Designing a minibinder against pseudouridine-5'-phosphate glycosidase

The site on pseudouridine-5'-phosphate glycosidase poses a mixed chemical problem. Its helices expose hydrophobic side chains bordered by charges, while the adjoining loops present glycines, polar side chains and backbone groups. A binder must cover the oily surface and also replace the hydrogen bonds that buried polar groups lose to water. All structures and binding effects described here are computed predictions, not laboratory measurements.

Target sequence: MKEFIVLSEEVKAGQAKGLPIVALESTIISHGMPYPQNVQTAREVEQIIRDNGAVPATIALIDGKIKIGLSDEELEMFGNAQGVAKASRRDLGYLLATKKLGATTVAATMICAELAGIEIFVTGGIGGVHRGAETTMDVSADLEELAQTNVAVICAGAKSILDIGLTLEYLETKGVPVVGYGTDELPAFYTRQSGFDVNFQLDTPEEIAEMLSAKWQLGLKGGAVIANPIPEAEALEHGFITNIIEKALVEAEENGIQGKNVTPFLLGKVKELTEGKSLDANIALVKNNAVVGAKIAVAFNQLH

Starting binder sequence: MTIDEIVQLARDPDKIYEAAYLLFKRYGDDSDKMFDEAVEAMEENGFDLTQIATLIVLALVMMLSKEAYMSH

Predicted complex (target, then binder):
Amino acid sequence: MKEFIVLSEEVKAGQAKGLPIVALESTIISHGMPYPQNVQTAREVEQIIRDNGAVPATIALIDGKIKIGLSDEELEMFGNAQGVAKASRRDLGYLLATKKLGATTVAATMICAELAGIEIFVTGGIGGVHRGAETTMDVSADLEELAQTNVAVICAGAKSILDIGLTLEYLETKGVPVVGYGTDELPAFYTRQSGFDVNFQLDTPEEIAEMLSAKWQLGLKGGAVIANPIPEAEALEHGFITNIIEKALVEAEENGIQGKNVTPFLLGKVKELTEGKSLDANIALVKNNAVVGAKIAVAFNQLH
Amino acid sequence: MTIDEIVQLARDPDKIYEAAYLLFKRYGDDSDKMFDEAVEAMEENGFDLTQIATLIVLALVMMLSKEAYMSH
Repeated sequence: MKEFIVLSEEVKAGQAKGLPIVALESTIISHGMPYPQNVQTAREVEQIIRDNGAVPATIALIDGKIKIGLSDEELEMFGNAQGVAKASRRDLGYLLATKKLGATTVAATMICAELAGIEIFVTGGIGGVHRGAETTMDVSADLEELAQTNVAVICAGAKSILDIGLTLEYLETKGVPVVGYGTDELPAFYTRQSGFDVNFQLDTPEEIAEMLSAKWQLGLKGGAVIANPIPEAEALEHGFITNIIEKALVEAEENGIQGKNVTPFLLGKVKELTEGKSLDANIALVKNNAVVGAKIAVAFNQLH
Repeated sequence: MTIDEIVQLARDPDKIYEAAYLLFKRYGDDSDKMFDEAVEAMEENGFDLTQIATLIVLALVMMLSKEAYMSH
């Protein structure tokens, strides 16, 4: 175990001082955004965690090691690398043995965080039960890891591509608490609402820290989902499609587009605006989760 | 299902999310190909601009959510 774990200097110093640490996954860096925006966003998320009283630990597999926190140089290299594997539980032994680069998913980040003594992990969203899983058996390893690994995951809920109802049933069967931060409805990543209830609403980082402390003092293995809705200003809510179409029409007029060129221009602009708004929303929700997750980590650290 | 069968679901407001999901399944992460082929199919089937834009936006949102933190 210790043979594979390498702490960054910041994480090492933070642990020596008894500071709260927040884990971050690396898949958004390698698979989520193009360079250099990926590295810039990762640095901004890390800085938000520092600004809120915790030490960030972005987790990745580099040169046969589990890196708990990345240096500036490692972040830059990782964000510009090609052929980075997406690592789940299944992949850890292989990637460590072959010394290949691995970007850790939610499941792998939970494993690596627990091995390093880190209990709070901030991400965008969790995997789940995919639509049609009754036939395909397409269920994310994230759900099994939540059932067994003592890491709380702060996220914006479940994505629209998942079967949210079956995802919640799976988590209920495994005894994983799903907590809404200031809400009784599970957010659905880009939206604040999903039509599904959370198990519990808690309204402060201190309440969440108390719940986690009680859970783990009882020896109840596994994590928790702490679902934090995307900020309202950044959500893809009612009328966003109409707004995109209206923006495209305004841009067509401003650029003097007319005749046979109108429809191709409008549809191309709709595609462009949709892609931009989705990226902006993803960045916003992760940054919001970083604020809440850092505050939970501070509160949890004060109980111990 | 054919591309024409998928886009025809979008005529029913209660099935437009199903149509978007089927476009996501058909095209995976190839949003450029989805855009080109779905737009062509909808235009050939007489959909108006708003209908085309609505289906395209919904499909893109589903396809792009794949880039967020998601396990295999």

The binder has 72 residues, so higher numbers always belong to the target. Its helix 4 lies along target Ile241, Leu267 and Thr274 and ends near the loop carrying Lys159, Ser160 and Ile161. Helix 3 meets Leu267 and Lys271, helix 2 reaches Arg131 and Ile161, and a tail extends among the target's loops. Each candidate is made from, and compared with, the parent, meaning the best design so far.

1. With Y21A, M62G and H72L, computed binding goes down sharply, and no reliable complex emerges. In the parent, Tyr21 on helix 2 hydrogen-bonds to the backbone of target Arg131, Met62 on helix 4 rests against Ile161, and His72 in the tail makes little contact. Removing the first two side chains plausibly costs packing, and glycine may also loosen the helix.

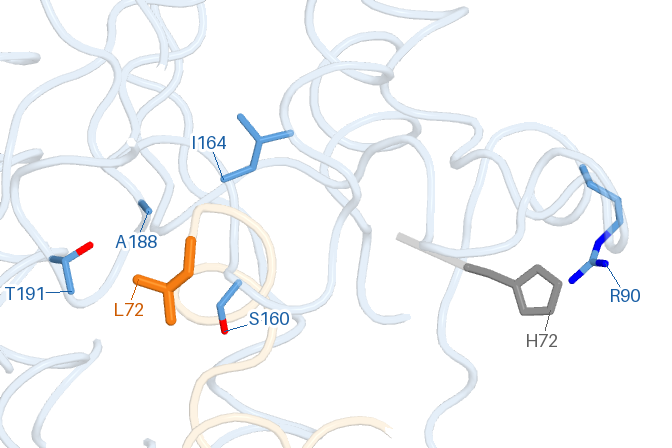
H72L is overlaid on the parent's pose near target Arg90, Ser160 and Ile164, with the old side chain gray, the new one orange and target residues blue. These views use one predicted model apiece and draw its polar contacts as dashes; a bond that most other predictions lack is treated as absent in the text.

2. The candidate carrying V39E, A53R and H72Y is predicted to bind far worse and cannot be placed with confidence. Binder Val39 on helix 3 normally touches target Leu267, and Ala53 on helix 4 sits against Ile245 and Val270. Both mutations bring a charge to hydrophobic surface, a likely source of the loss.

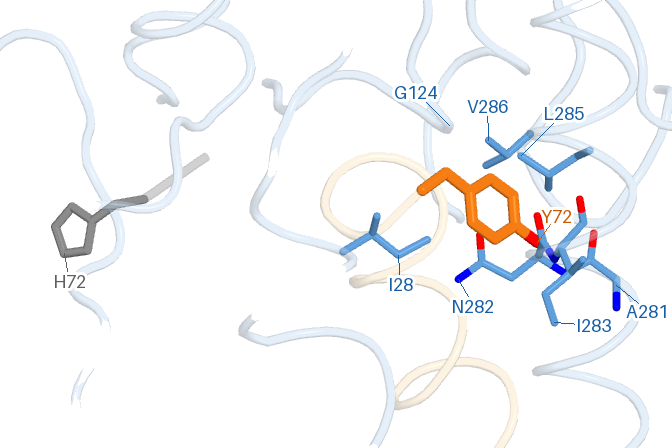
H72Y is overlaid on the parent's pose near target Ile28, Asn282 and Val286.

3. L49Q and A68L make the modelled interface deteriorate. On helix 4, Gln49 gains a hydrogen bond to target Thr263 but gives up leucine's contact with Leu267. In the tail, Leu68 reaches target Gly32 and Asn282, while binder Tyr21 loses its hydrogen bond elsewhere. The gains apparently do not repay the losses.

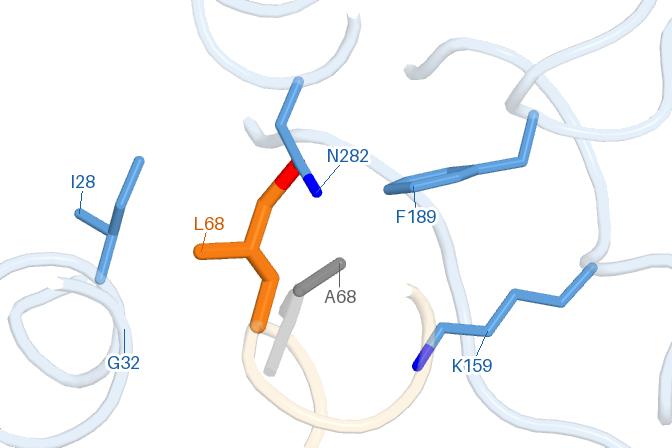
A68L is shown with target Gly32, Phe189 and Asn282.

4. With V61M and S65E, both on helix 4, computed binding goes up, and this candidate becomes the parent. Ser65 had a backbone hydrogen bond to target Lys159; Glu65 lies against Lys159, Phe189 and Tyr190 and bonds to both the side chain and backbone of Ser160. A carboxylate is well suited to such a cluster of donors. Met61 keeps valine's contacts with Tyr190 and Leu236, adds a backbone hydrogen bond to Tyr190, and trades Phe240 for Thr274 and Ser278. The binder shifts, pairing its Tyr21 with His130 and its Lys25 with Asp138. Neither mutation can be credited alone.

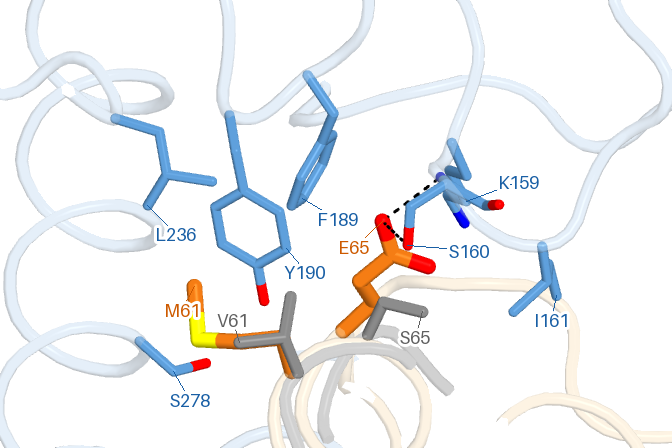
S65E and V61M are shown with target Lys159, Ser160, Tyr190 and Leu236.

5. Y21D, E65L and H72F give a candidate predicted to bind much worse, with no dependable placement. Leucine cannot reproduce the hydrogen bonds from binder Glu65 to target Ser160, and aspartate lacks the ring that Tyr21 lays against Arg131 and Ile161. Either loss could matter.

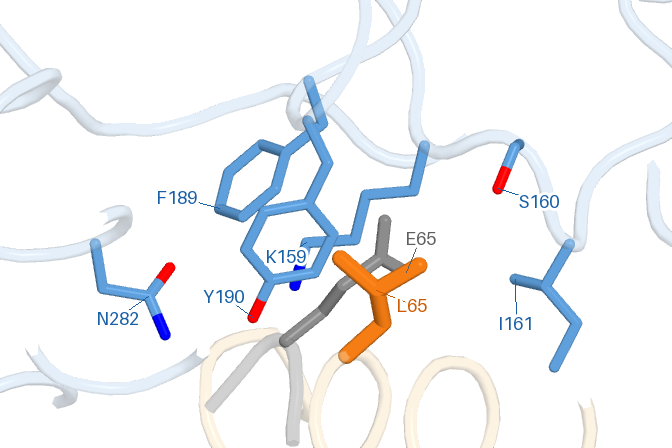
E65L is shown with target Lys159, Ser160 and Tyr190.

6. After Y21H and F35W, computed binding is essentially unchanged, and the parent stays. Binder His21 retains target Arg131 but loses His130 and Ile161. On helix 3, Trp35 keeps Lys271 and exchanges Leu267 for Val270. Both positions seem to accept another ring, although opposing effects could be cancelling.

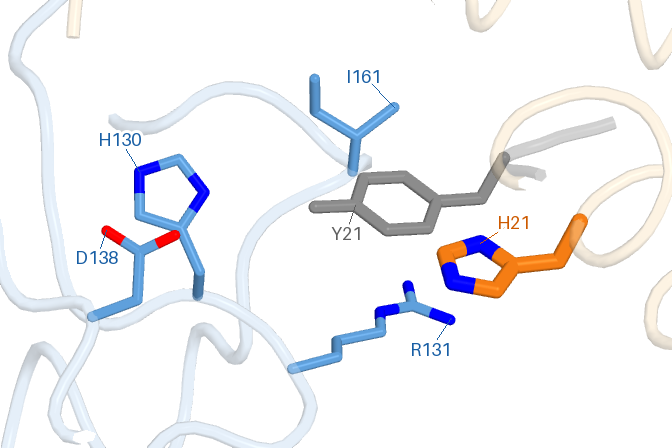
Y21H is shown with target His130, Arg131 and Ile161.

7. The helix 3 mutations D32A, F35D and E43F send computed binding down. The salt bridge to target Lys271 passes from binder Asp32 to Asp35, and Phe43 meets Thr263. However, Leu267 loses the Phe35 ring along with binder Leu49 and Ile52, though it regains Val39. Relocating a salt bridge probably cannot compensate for thinner hydrophobic cover.

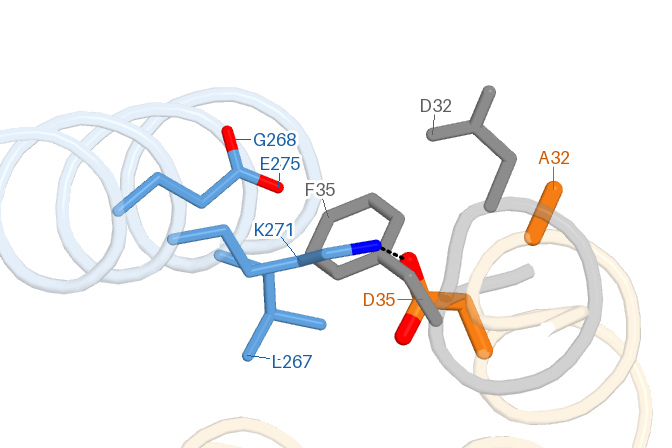
F35D and D32A are shown with target Leu267, Lys271 and Glu275.

8. With Y17W, I52F and M61F, the modelled interface deteriorates badly. Trp17 on helix 2 finds no lasting partner, Phe52 touches target Leu267 as isoleucine did, and Phe61 adds Phe240 and Lys277 but loses the backbone bond to Tyr190. Bulkier rings on helix 4 may displace the binder, whose helix 2 loses its links to His130 and Asp138.

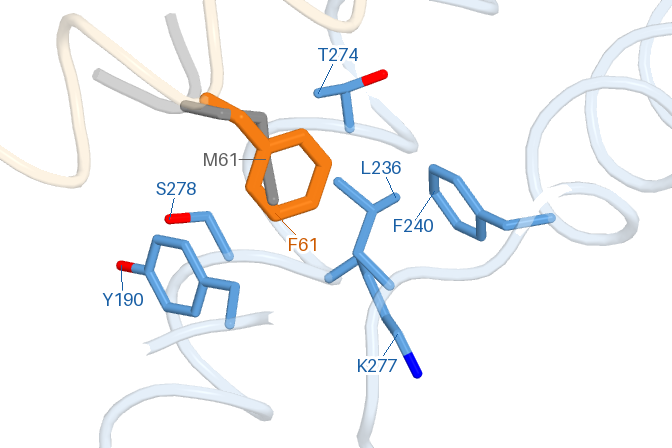
M61F is shown with target Tyr190, Phe240 and Lys277.

9. V57R, M62I and E67T drive computed binding far down, leaving no credible complex. On helix 4, Val57 had faced target Phe240, Ile241 and Thr274, a poor setting for arginine's charge. The other mutations replace Met62, beside target Ile161, and Glu67, beside target Ile28, with β-branched residues that may weaken the helix.

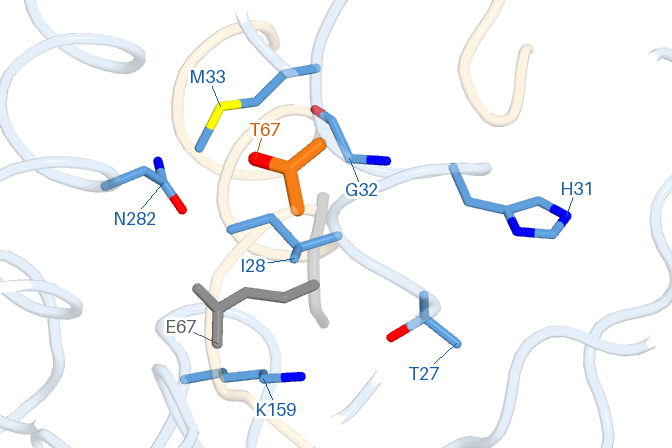
E67T is overlaid on the parent's pose near target Ile28, Gly32 and Lys159.

10. The combination of K25A, D32P and L58F is predicted to bind worse. It removes the salt bridges from binder Lys25 to target Asp138 and from binder Asp32 to Lys271, and places proline in helix 3. On helix 4, Phe58 keeps Ile241 and adds His238, which seems too little in return.

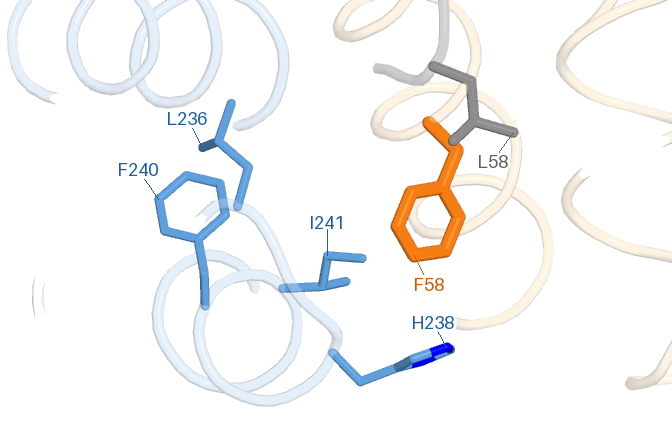
L58F is shown with target His238 and Ile241.

11. When F24N, A53L and V57M are combined, the modelled interface deteriorates severely. Leu53 and Met57 both reach more of the target's helical surface, but Asn24 on helix 2 only grazes Ile161, which phenylalanine had covered. Uncovering Ile161, or crowding from enlarged side chains one turn apart, could explain the result.

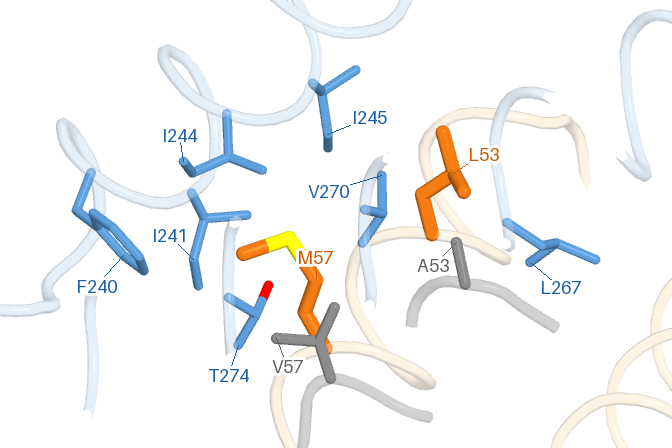
V57M and A53L are shown with target Phe240, Ile241, Ile245 and Val270.

12. L49A, M62R and Y69L leave computed binding about level and are not kept. In the tail, Leu69 engages target Gly32, Met33 and Asn282, whereas the parent's tyrosine makes only glancing contacts. Arg62 still touches Ile161, but Ala49 trades Leu267 for Thr263, and the salt bridges to Asp138 and Lys271 disappear. Gains and losses may balance.

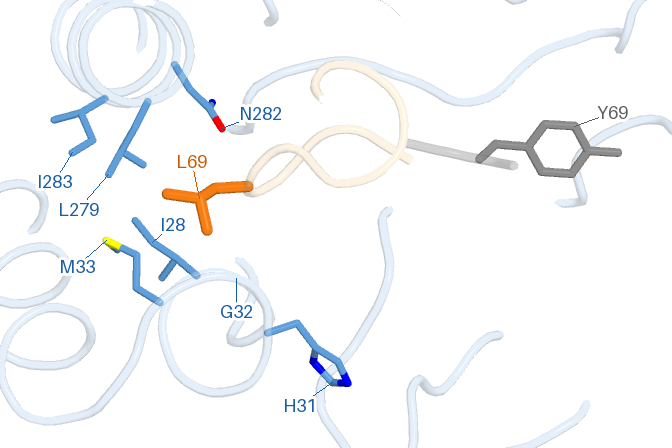
Y69L is shown with target Gly32, Met33 and Asn282, with the parent overlaid on the new pose.

13. With Y21F and E65H, the candidate is predicted to bind far worse. Binder Phe21 still lies against target Arg131 and Ile161, and His65 against Lys159, Phe189 and Tyr190, but their hydrogen bonds to His130 and Ser160 are gone. Candidate 6 lost the His130 bond without evident cost, which points toward position 65 without proving it.

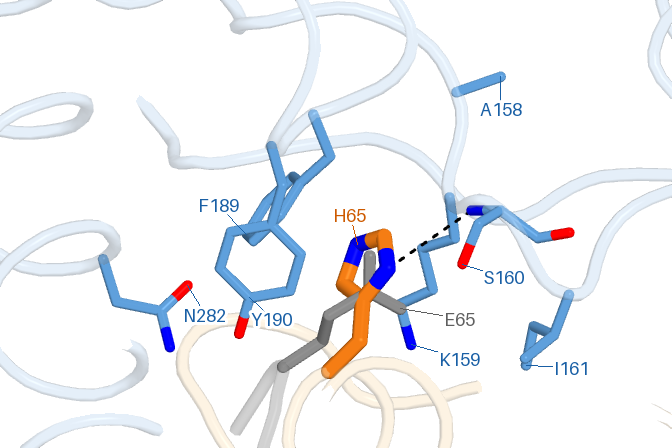
E65H is shown with target Lys159, Ser160 and Phe189.

14. E65R and K66R bring computed binding down steeply, and the binder finds no convincing position. The mutation at 66, near target Gly32, conserves charge. The one at 65 reverses it beside Lys159 and removes the acceptor for Ser160, making it the likelier cause.

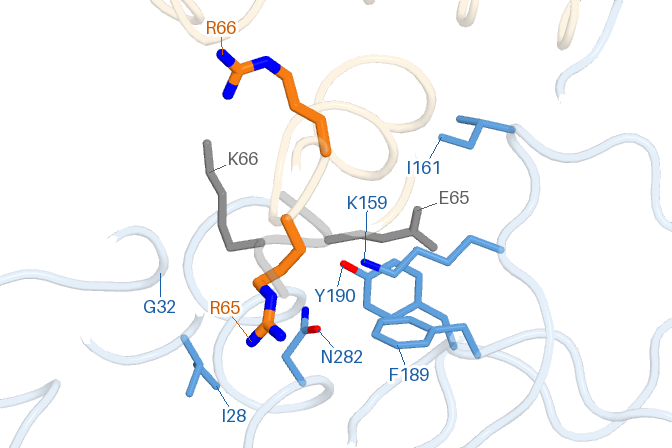
E65R and K66R are shown with target Gly32, Lys159 and Tyr190.

15. With A53L, K66Y and H72N, the modelled interface improves, and this candidate becomes the parent. Leu53 adds target Leu266 to alanine's contacts with Ile245 and Val270. Tyr66 leaves target Gly32 for Ile161 and makes a backbone hydrogen bond to Lys159. Where His72 hardly engaged, Asn72 bonds to Lys159 and, through its backbone, to Gly128 and His130. Fuller packing and an anchored tail plausibly outweigh the links that helix 2 loses as the binder shifts. A53L also appeared in candidate 11, so it does not decide the outcome alone.

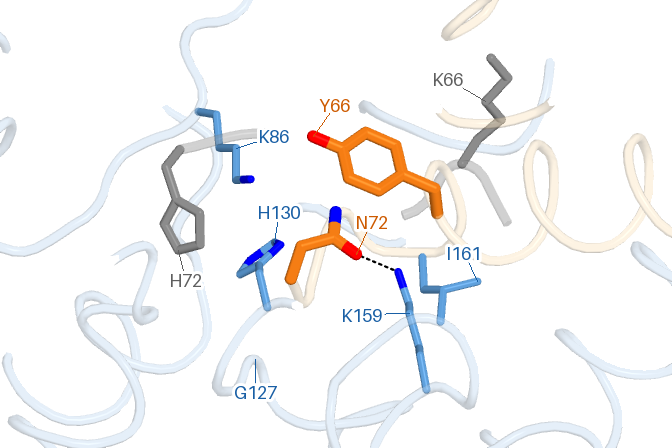
H72N and K66Y are shown with target His130, Lys159 and Ile161, with the previous parent overlaid on the new pose.

16. V57A and N72H make computed binding go down. Binder Ala57 keeps target Ile241 but no longer reaches Val270 or Thr274. His72 replaces asparagine's network with a backbone hydrogen bond to Ser140. Both the packing of the helix and the anchoring of the tail appear to suffer.

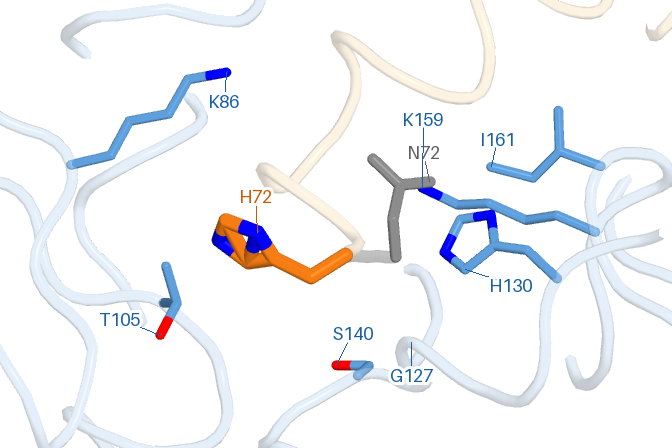
N72H is shown with target His130, Ser140 and Lys159.

17. The candidate with T54W, L58R and E65Q, all on helix 4, is predicted to bind worse. Trp54 extends from target Ile241 to Thr242 and Ile245, Arg58 stays on Ile241, and Gln65 preserves glutamate's hydrogen bonds while packing less widely. The contacts do not clearly explain the loss. Removing the negative charge near Lys159, or adding a positive one beside Ile241, may contribute.

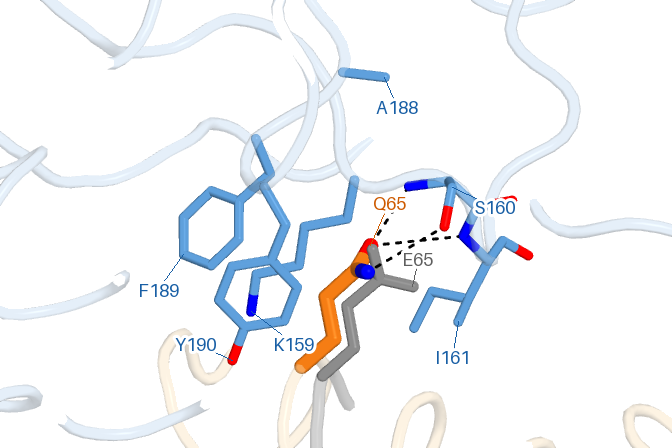
E65Q is shown with target Lys159, Ser160 and Ile161.

The best design is candidate 15, which carries A53L, V61M, S65E, K66Y and H72N and is predicted to bind far better than the start, with a confidently modelled interface.

Final binder sequence: MTIDEIVQLARDPDKIYEAAYLLFKRYGDDSDKMFDEAVEAMEENGFDLTQILTLIVLALMMMLEYEAYMSN

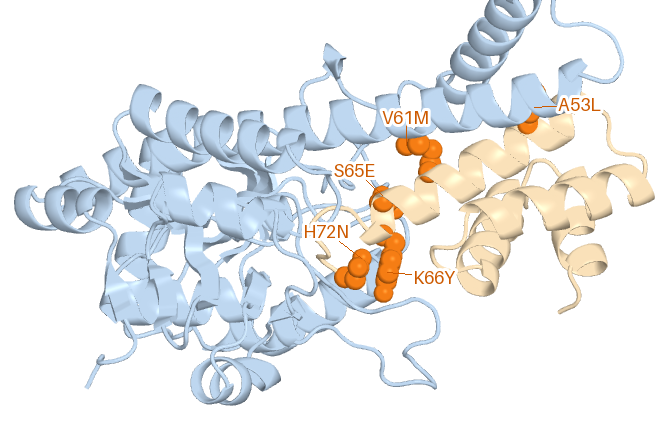
The final complex is shown with the target pale blue, the binder pale orange and the side chains that differ from the start as orange spheres.

The predictions favor a continuous hydrophobic face against the target's helices. Binder Leu49, Leu53, Val57, Leu58, Leu60, Met61 and Leu64 supply moderately sized side chains, while Phe35 and Val39 cover target Leu267 and binder Asp32 pairs with Lys271. Binder Tyr21, Phe24, Met62 and Tyr66 surround target Ile161 with rings and nonpolar surface.

Among the target's loops, the predictions favor hydrogen-bonding side chains: glutamate at binder position 65 for Ser160 and its neighbors, and asparagine at 72 for Lys159. They disfavor candidates with charges at 35, 39, 53, 57 or 58, with several enlarged rings at once, or with leucine, histidine or arginine at 65. Because every candidate combines mutations, each of these preferences remains an inference.